# Side-chain swaps in an antibody against a NadR/Ttd14 AAA domain

The target is a NadR/Ttd14 AAA domain-containing protein from Herpetosiphon.

Target sequence: MSDQAETVVIVGPCAAGKTTLRQGLETHGIQARVIAQEHSGIRGLWRKHQANYVIYLDVDLPAVHERGRPTFPAWLHNQQQQRLQEARAAADIYLDTTKHSINDVLRRVLSVISN

Starting Fv, with heavy chain (HC) and light chain (LC) each numbered sequentially: VH: QVQLVESGGNVVQPGRSLRLSCTASGFTFSDYHMHWVRQAPDKGLEWVAIIFYSGGTTFYADSVKGRFTISRDNSKDTLYLQMNSLRAEDTAVYYCAKNFSGALIKGIMDVWGQGTTVTVSS VL: DIQMTQSPSTLSASVGDRVTITCRASQSIRNKVAWYQQKPGKAPKLLIYKASNLQSGVPSRFSGSGSGTEFTLTISGLQPDDFATYYCQQARPPSTFGQGTKVEIK

The predicted pose of the binder on its target:
Amino acid sequence: MSDQAETVVIVGPCAAGKTTLRQGLETHGIQARVIAQEHSGIRGLWRKHQANYVIYLDVDLPAVHERGRPTFPAWLHNQQQQRLQEARAAADIYLDTTKHSINDVLRRVLSVISN
Amino acid sequence: QVQLVESGGNVVQPGRSLRLSCTASGFTFSDYHMHWVRQAPDKGLEWVAIIFYSGGTTFYADSVKGRFTISRDNSKDTLYLQMNSLRAEDTAVYYCAKNFSGALIKGIMDVWGQGTTVTVSS
Amino acid sequence: DIQMTQSPSTLSASVGDRVTITCRASQSIRNKVAWYQQKPGKAPKLLIYKASNLQSGVPSRFSGSGSGTEFTLTISGLQPDDFATYYCQQARPPSTFGQGTKVEIK
Repeated sequence: MSDQAETVVIVGPCAAGKTTLRQGLETHGIQARVIAQEHSGIRGLWRKHQANYVIYLDVDLPAVHERGRPTFPAWLHNQQQQRLQEARAAADIYLDTTKHSINDVLRRVLSVISN
Repeated sequence: QVQLVESGGNVVQPGRSLRLSCTASGFTFSDYHMHWVRQAPDKGLEWVAIIFYSGGTTFYADSVKGRFTISRDNSKDTLYLQMNSLRAEDTAVYYCAKNFSGALIKGIMDVWGQGTTVTVSS
Repeated sequence: DIQMTQSPSTLSASVGDRVTITCRASQSIRNKVAWYQQKPGKAPKLLIYKASNLQSGVPSRFSGSGSGTEFTLTISGLQPDDFATYYCQQARPPSTFGQGTKVEIK
């Protein structure tokens, strides 16, 4: 019927769970992309895909360390947060994954998108 | 019943500081972003600040950036606005407001307090 | 910051009238618009969210439309309770309000 599939852009710092969320959304028939804005000095990289939803996944440094990156430096985490400022402001959905399991994140996102 | 009650409004001289509080009840405070919005006498609404539900992310209107700090204590269901270097143009009724949905739809405010009045004059 | 330009600033109308208030965003905000009603001495009340969704408990005579940069609030069959000031809001932080539209009795 419609050409318009649900399209989602996912942004956030390293180890925020972006790839896991993408995979979960795709198993529910939702087209999703992870955009590596945290690695780019190019402002607005996340905007190029004209997504129906922009999802920001946040994470604090201690959680990054627990998630298999125990030597991830604070200066890099801070740099990623600075690069992500615009996306964090513009996102339709914000979740701090420090506070939520990956399954809880997926459930919350699906509840917004299906409405 | 969802309820927000502001307090701490006062009459103060320019350059002084004031701290506003907003006590929440009837909903899970730690699930929602929270806002401050102000309205000067006989003027329109001006959005002031947002703090995200986990407390780690804030945004401010340019008019208050560097002078005002929004914060929250999720264990006390309380939102704060620390106002430093107050100016005459900060004179307003200050409202706290609950974000419409949990963490997932930002910026729209469905429940507002009754407001607390701040007057900055010599 | 995204500016919201609201028109008219004042509108005179009679009970039963259809009134339309317009809000224009300085850049596309898709559907991230809300509309609020405010009566003197009271806090604002949410009417419409996401440009066209009616908030629970709001009468069906209120409706919203638009996307991108142009948005409207329509009141069909104006009632005495509807004489108030109305604000549009763009909801992306830092958020901004329109200047307001006062709807007065003619």

All structures and binding effects here are computed predictions, not measurements.

## HC Y53K/F59I/A103R and LC P93A

HC Y53 lies against target Y94 and D96 and hydrogen-bonds to target H100 and the D96 backbone. HC F59 rests on target A89, HC A103 grazes target Y94 and L95, and LC P93 grazes target A89. What do these swaps do?

Prediction: Predicted binding is reduced, and the starting design remains the running best. The mutant cannot be placed reliably on the target. Losing two aromatic contacts may be responsible, but no swap is tested alone.

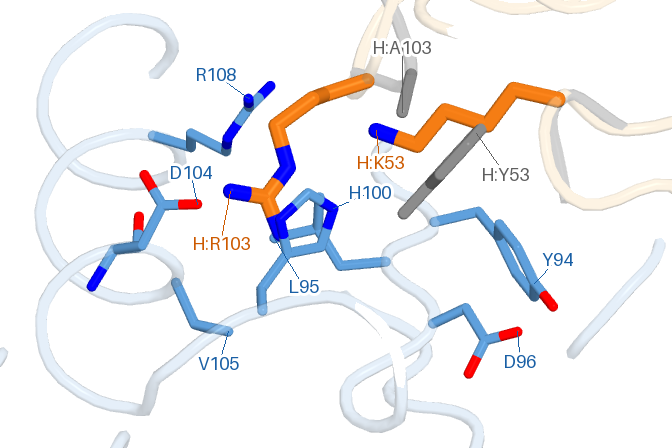
HC Y53K/A103R overlaid on the earlier pose near target Y94, L95, D96 and R108, with old side chains gray, new ones orange and target residues blue. Only one of the repeated predictions is pictured each time, with dashes for its possible hydrogen bonds; some don't hold up in repeat predictions, and the text doesn't count them.

## HC F52Y/L104E

HC F52 sits against target Y94, while HC L104 touches target I93, L95, R108 and V112. How do an added hydroxyl and an acid fare?

Prediction: Predicted affinity rises, making this mutant the running best. HC Y52 keeps the ring contact and adds a hydrogen bond to the target R88 backbone. HC E104 gives up target I93 and L95 but forms a salt bridge with target R108. Either new polar link could explain the gain.

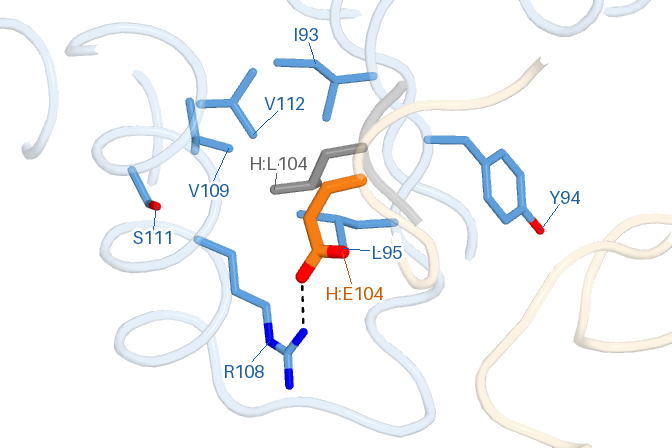
HC L104E beside target I93, L95, R108 and V112.

## HC T57S/A103G

HC T57 both touches and hydrogen-bonds to target R88, and HC A103 now leans on target L95. What follows when each loses a methyl group?

Prediction: The mutant is expected to be a stronger binder, and both swaps are kept. HC S57 retains the hydrogen bond, while HC G103 pairs backbone to backbone with target Y94. Glycine plausibly lets the loop get closer to this target strand.

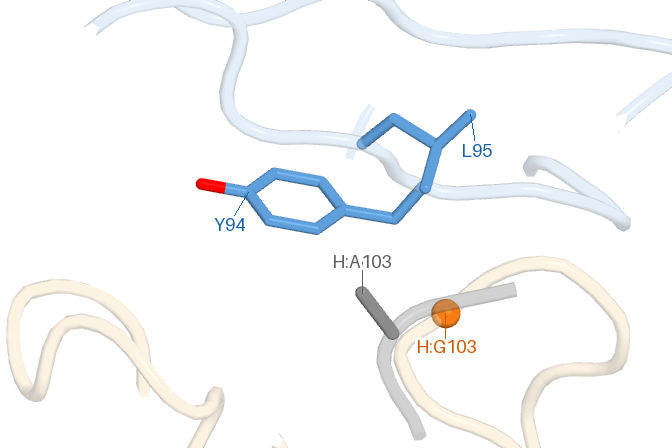
HC A103G next to target Y94 and L95.

## HC G55R and LC P93I

HC G55, in CDR-H2, has no lasting target contact, and LC P93 only brushes target A89. How do larger side chains affect binding?

Prediction: Predicted binding is improved, giving a new running best. HC R55 reaches target D58, V59, D60 and D96, forming a salt bridge with D58. LC I93 still only brushes the target, so placing a positive charge on this acidic patch is the likelier cause.

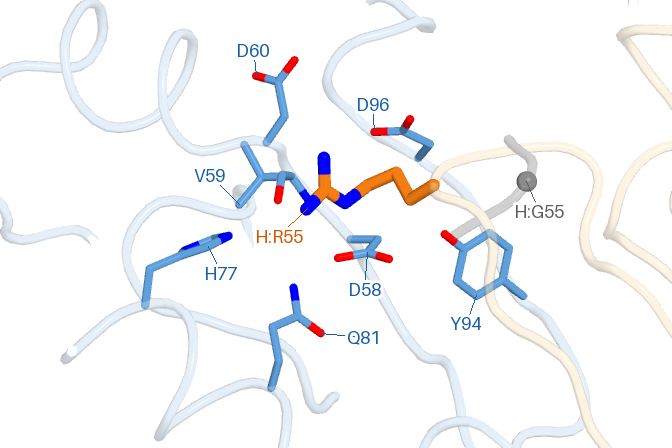
HC G55R near target D58, V59, D60 and D96, with the old binder overlaid on the new pose.

## HC S30T/K106M

HC S30 is just within reach of target K99. HC K106 hydrogen-bonds to the backbone of target R88, A89 and A91. What happens with threonine and methionine?

Prediction: Predicted binding is essentially unchanged, and neither swap is kept. HC T30 makes a backbone hydrogen bond with target K99, and HC M106 trades the lysine's bonds for packing against target D92 and Y94. The gains and losses may cancel.

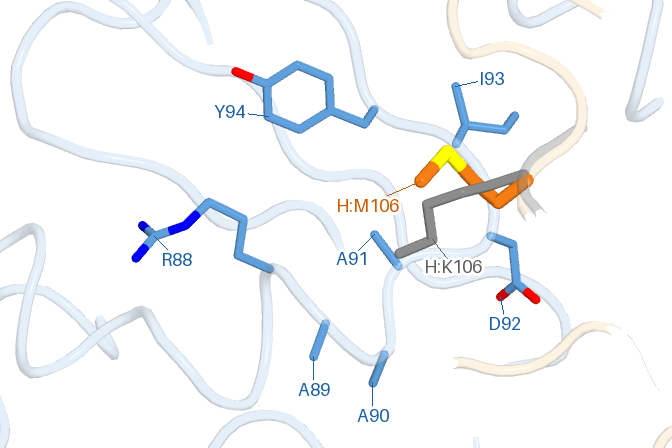
HC K106M alongside target R88, A89, A91, D92 and Y94.

## HC N99G and LC R30N

HC N99 has no regular target contact. LC R30 touches target N52, bonds to its backbone and forms a salt bridge with target D92. Which way does binding move?

Prediction: This mutant is more likely to bind, by the model, and becomes the running best. LC N30 touches and hydrogen-bonds to target N52 but lacks the salt bridge. HC E104 also loses its bridge to target R108, while HC G102 gains a backbone bond there and HC I105 meets target Y53 and V112. HC G99 stays off the target, so it may act by letting CDR-H3 resettle.

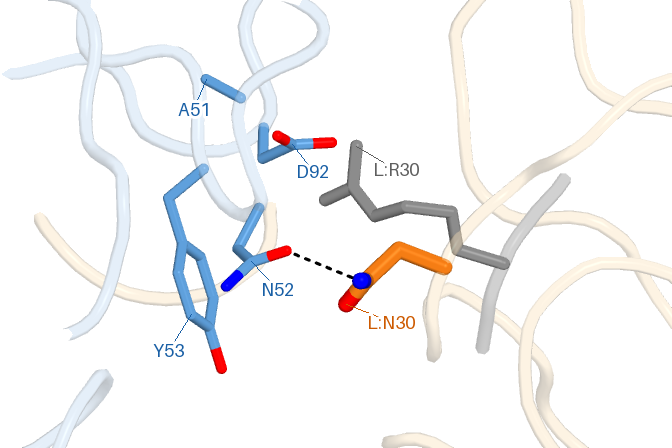
LC R30N near target A51, N52, Y53 and D92.

## HC K106V and LC N30I/V33L/A91I

HC K106 bonds to the backbone of target A89, A91 and D92, and LC N30 bonds to target N52. LC V33 and A91 make no consistent target contact. What comes of four hydrophobic replacements?

Prediction: Predicted affinity rises, and all four carry forward. HC V106 keeps the backbone pairing with target D92 and nestles against target D92 and I93. LC I30 rests on target N52, while LC L33 and I91 remain out of contact. Valine's preference for extended backbones may suit the pairing, though its share of the gain is unknown.

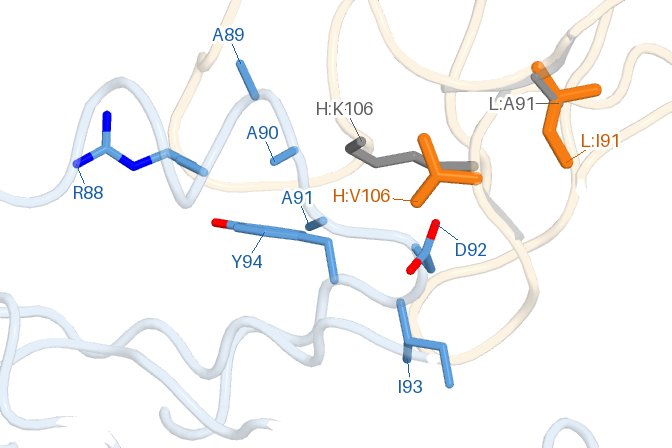
HC K106V and LC A91I with target residues R88 through Y94.

## HC R55G/S101T and LC N31D/I91T

HC R55 covers target D58, V59, D60 and D96. HC S101 skims target R108, LC N31 skims target Y53, and LC I91 has no stable target contact. How does this combination compare?

Prediction: The mutant is expected to be a much weaker binder and is dropped. HC G55 loses all the arginine's contacts, and HC S54 loses hydrogen bonds to target D96 and K99. The other swapped positions touch little or nothing, so losing the arginine is the likeliest cause.

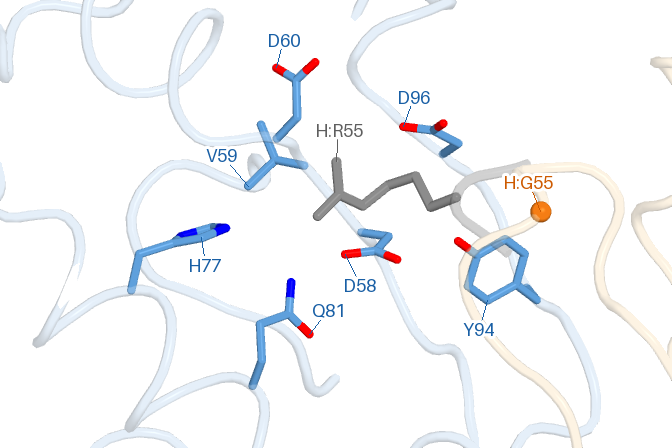
HC R55G near target D58, V59, D60 and D96.

## HC Y53V and LC R92I

HC Y53 lies on target Y94 and L95 and bonds to target H100 and the D96 backbone. LC R92 forms a salt bridge with target D92. What do branched hydrocarbon side chains do here?

Prediction: Predicted affinity falls sharply, so the running best stands. No dependable bound structure emerges. Valine lacks tyrosine's ring and hydroxyl, and isoleucine cannot pair with an acid; either loss could matter.

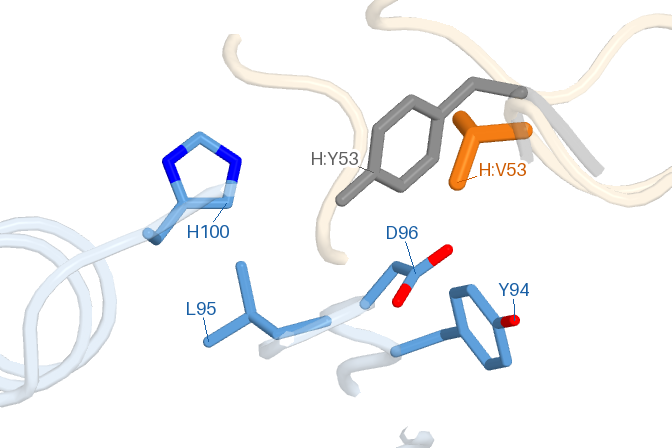
HC Y53V beside target Y94, L95, D96 and H100.

## HC S54P/V106A

HC S54 makes a backbone hydrogen bond with target Y94 and also bonds to target D96 and K99. HC V106 fits against target D92 and I93. How do proline and alanine compare?

Prediction: By the model, the mutant is far less likely to bind, and it is set aside. Its position on the target is uncertain. Proline has neither a hydroxyl nor a backbone NH, which probably disrupts the serine's network, and alanine offers less packing surface.

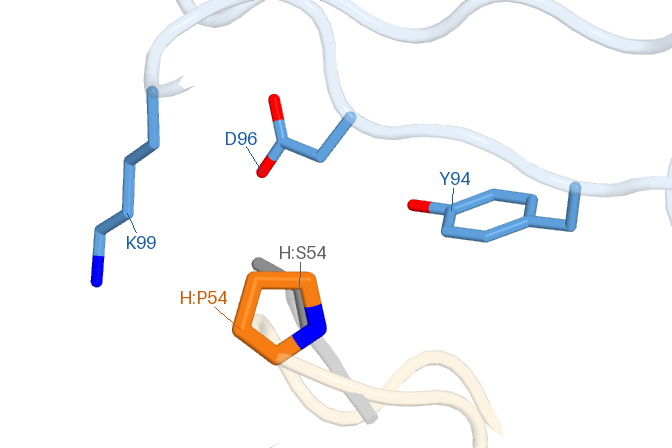
HC S54P near target Y94, D96 and K99.

## HC Y53K/G102F

HC Y53 contacts target Y94, L95, D96 and H100, and HC G102 makes a backbone hydrogen bond with target R108. What is the effect of lysine and phenylalanine?

Prediction: Predicted binding is greatly reduced, leaving the running best in place. HC K53 keeps only the contact with target Y94, and HC F102 merely grazes target R108. Both positions lose hydrogen bonds, so both may contribute.

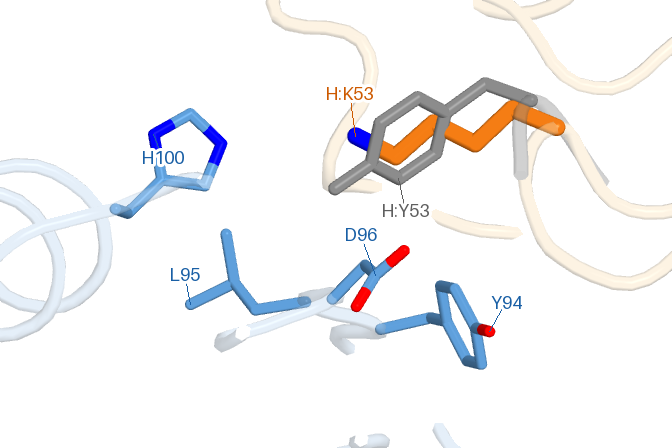
HC Y53K against target Y94, L95, D96 and H100.

## HC S54D/I105Y

HC S54 bonds to target Y94, D96 and K99, while HC I105 now rests on target D92. What do an acid and an aromatic ring bring?

Prediction: A much weaker binder is expected, and neither swap is retained. HC D54 loses the serine's hydrogen bonds and sits close to the similarly charged target D96, while HC Y53 loses its bond to target H100. HC Y105 reaches target Y53 and V112, but repulsion between the acids probably outweighs that.

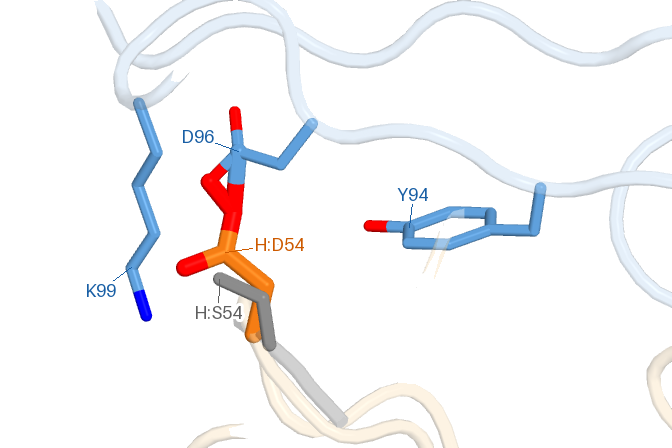
HC S54D near target Y94, D96 and K99.

## HC G102R and LC K50R

HC G102 bonds through the backbone with target R108. LC K50 hydrogen-bonds to target Y53 and the backbone of target V112 and N115. How do two arginines fare?

Prediction: Predicted affinity falls steeply, and the running best is unchanged. HC R102 keeps the backbone bond and touches target H100, but brings positive charge close to target R108. LC R50 holds only target V112. Repulsion and lost hydrogen bonds are both plausible causes.

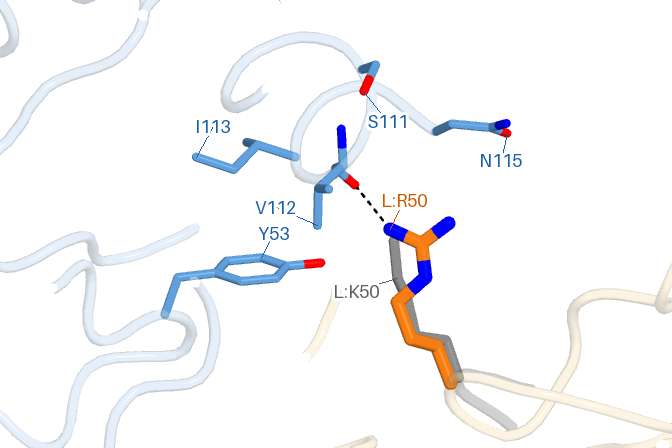
LC K50R beside target Y53, V112 and N115.

## HC F59A/G102R

HC F59 lies across target R88 and A89, and HC G102 has its backbone bond with target R108. What results from shrinking one and enlarging the other?

Prediction: The model makes this mutant much less likely to bind, so it is discarded. HC A59 no longer holds the target, and HC R102 sits near the positive target R108 without the backbone bond. Since phenylalanine at HC 102 also accompanies a large loss, bulk may matter as well as charge.

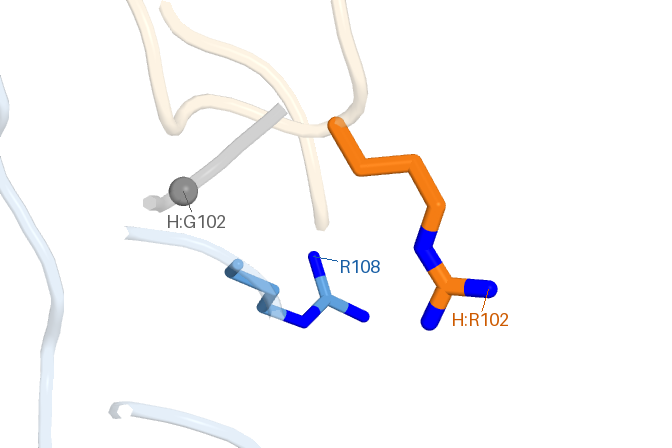
HC G102R near target R108, with the old binder overlaid on the new pose.

## HC Y52A and LC I93L

HC Y52 presses on target Y94 and bonds to the target R88 backbone. LC I93 lightly touches target A89. What do alanine and leucine change?

Prediction: Predicted binding is reduced, and the running best stays. HC A52 still touches target Y94 but loses the hydrogen bond, and nearby HC S54 loses two bonds. LC L93 behaves much like isoleucine, which points to the missing tyrosine.

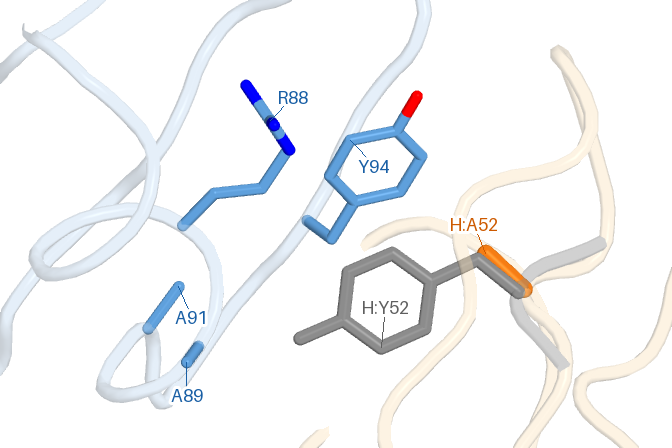
HC Y52A near target R88, A89, A91 and Y94.

## The overall best design

The best design carries HC F52Y/G55R/T57S/N99G/A103G/L104E/K106V and LC R30I/V33L/A91I/P93I. It is expected to be a far stronger binder than the start, and its interface is modelled with confidence.

Final sequence: VH: QVQLVESGGNVVQPGRSLRLSCTASGFTFSDYHMHWVRQAPDKGLEWVAIIYYSRGSTFYADSVKGRFTISRDNSKDTLYLQMNSLRAEDTAVYYCAKGFSGGEIVGIMDVWGQGTTVTVSS VL: DIQMTQSPSTLSASVGDRVTITCRASQSIINKLAWYQQKPGKAPKLLIYKASNLQSGVPSRFSGSGSGTEFTLTISGLQPDDFATYYCQQIRIPSTFGQGTKVEIK

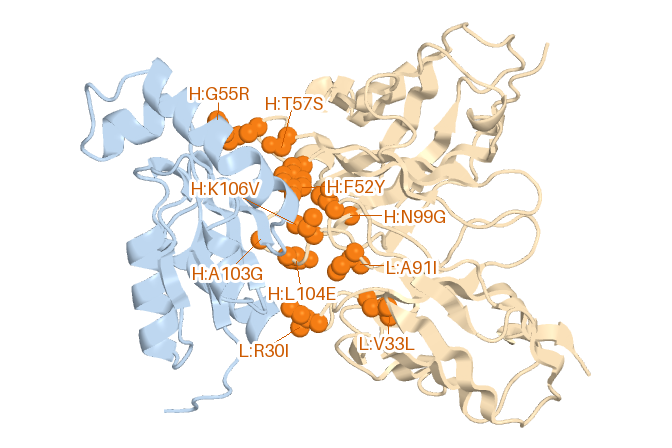
The whole final complex, with the target pale blue, the binder pale orange and side chains that differ from the start as orange spheres.

## What this target wants

The predictions favor a binder that grips target D92 through D96, although swaps made together leave individual contributions uncertain. In CDR-H2, they favor tyrosines at HC 52 and 53 for packing and hydrogen bonds, and a small polar serine at HC 54. Arginine at HC 55 suits the acidic patch around target D58, and phenylalanine at HC 59 covers target R88 and A89.

In CDR-H3, they favor glycines at HC 102 and 103 and valine at HC 106, all making backbone hydrogen bonds. LC K50 secures target Y53, V112 and N115, and LC R92 pairs with target D92.

The predictions argue against removing the CDR-H2 aromatics or arginine, putting proline or an acid at HC 54 beside target D96, and placing a bulky or positive side chain at HC 102 beside target R108.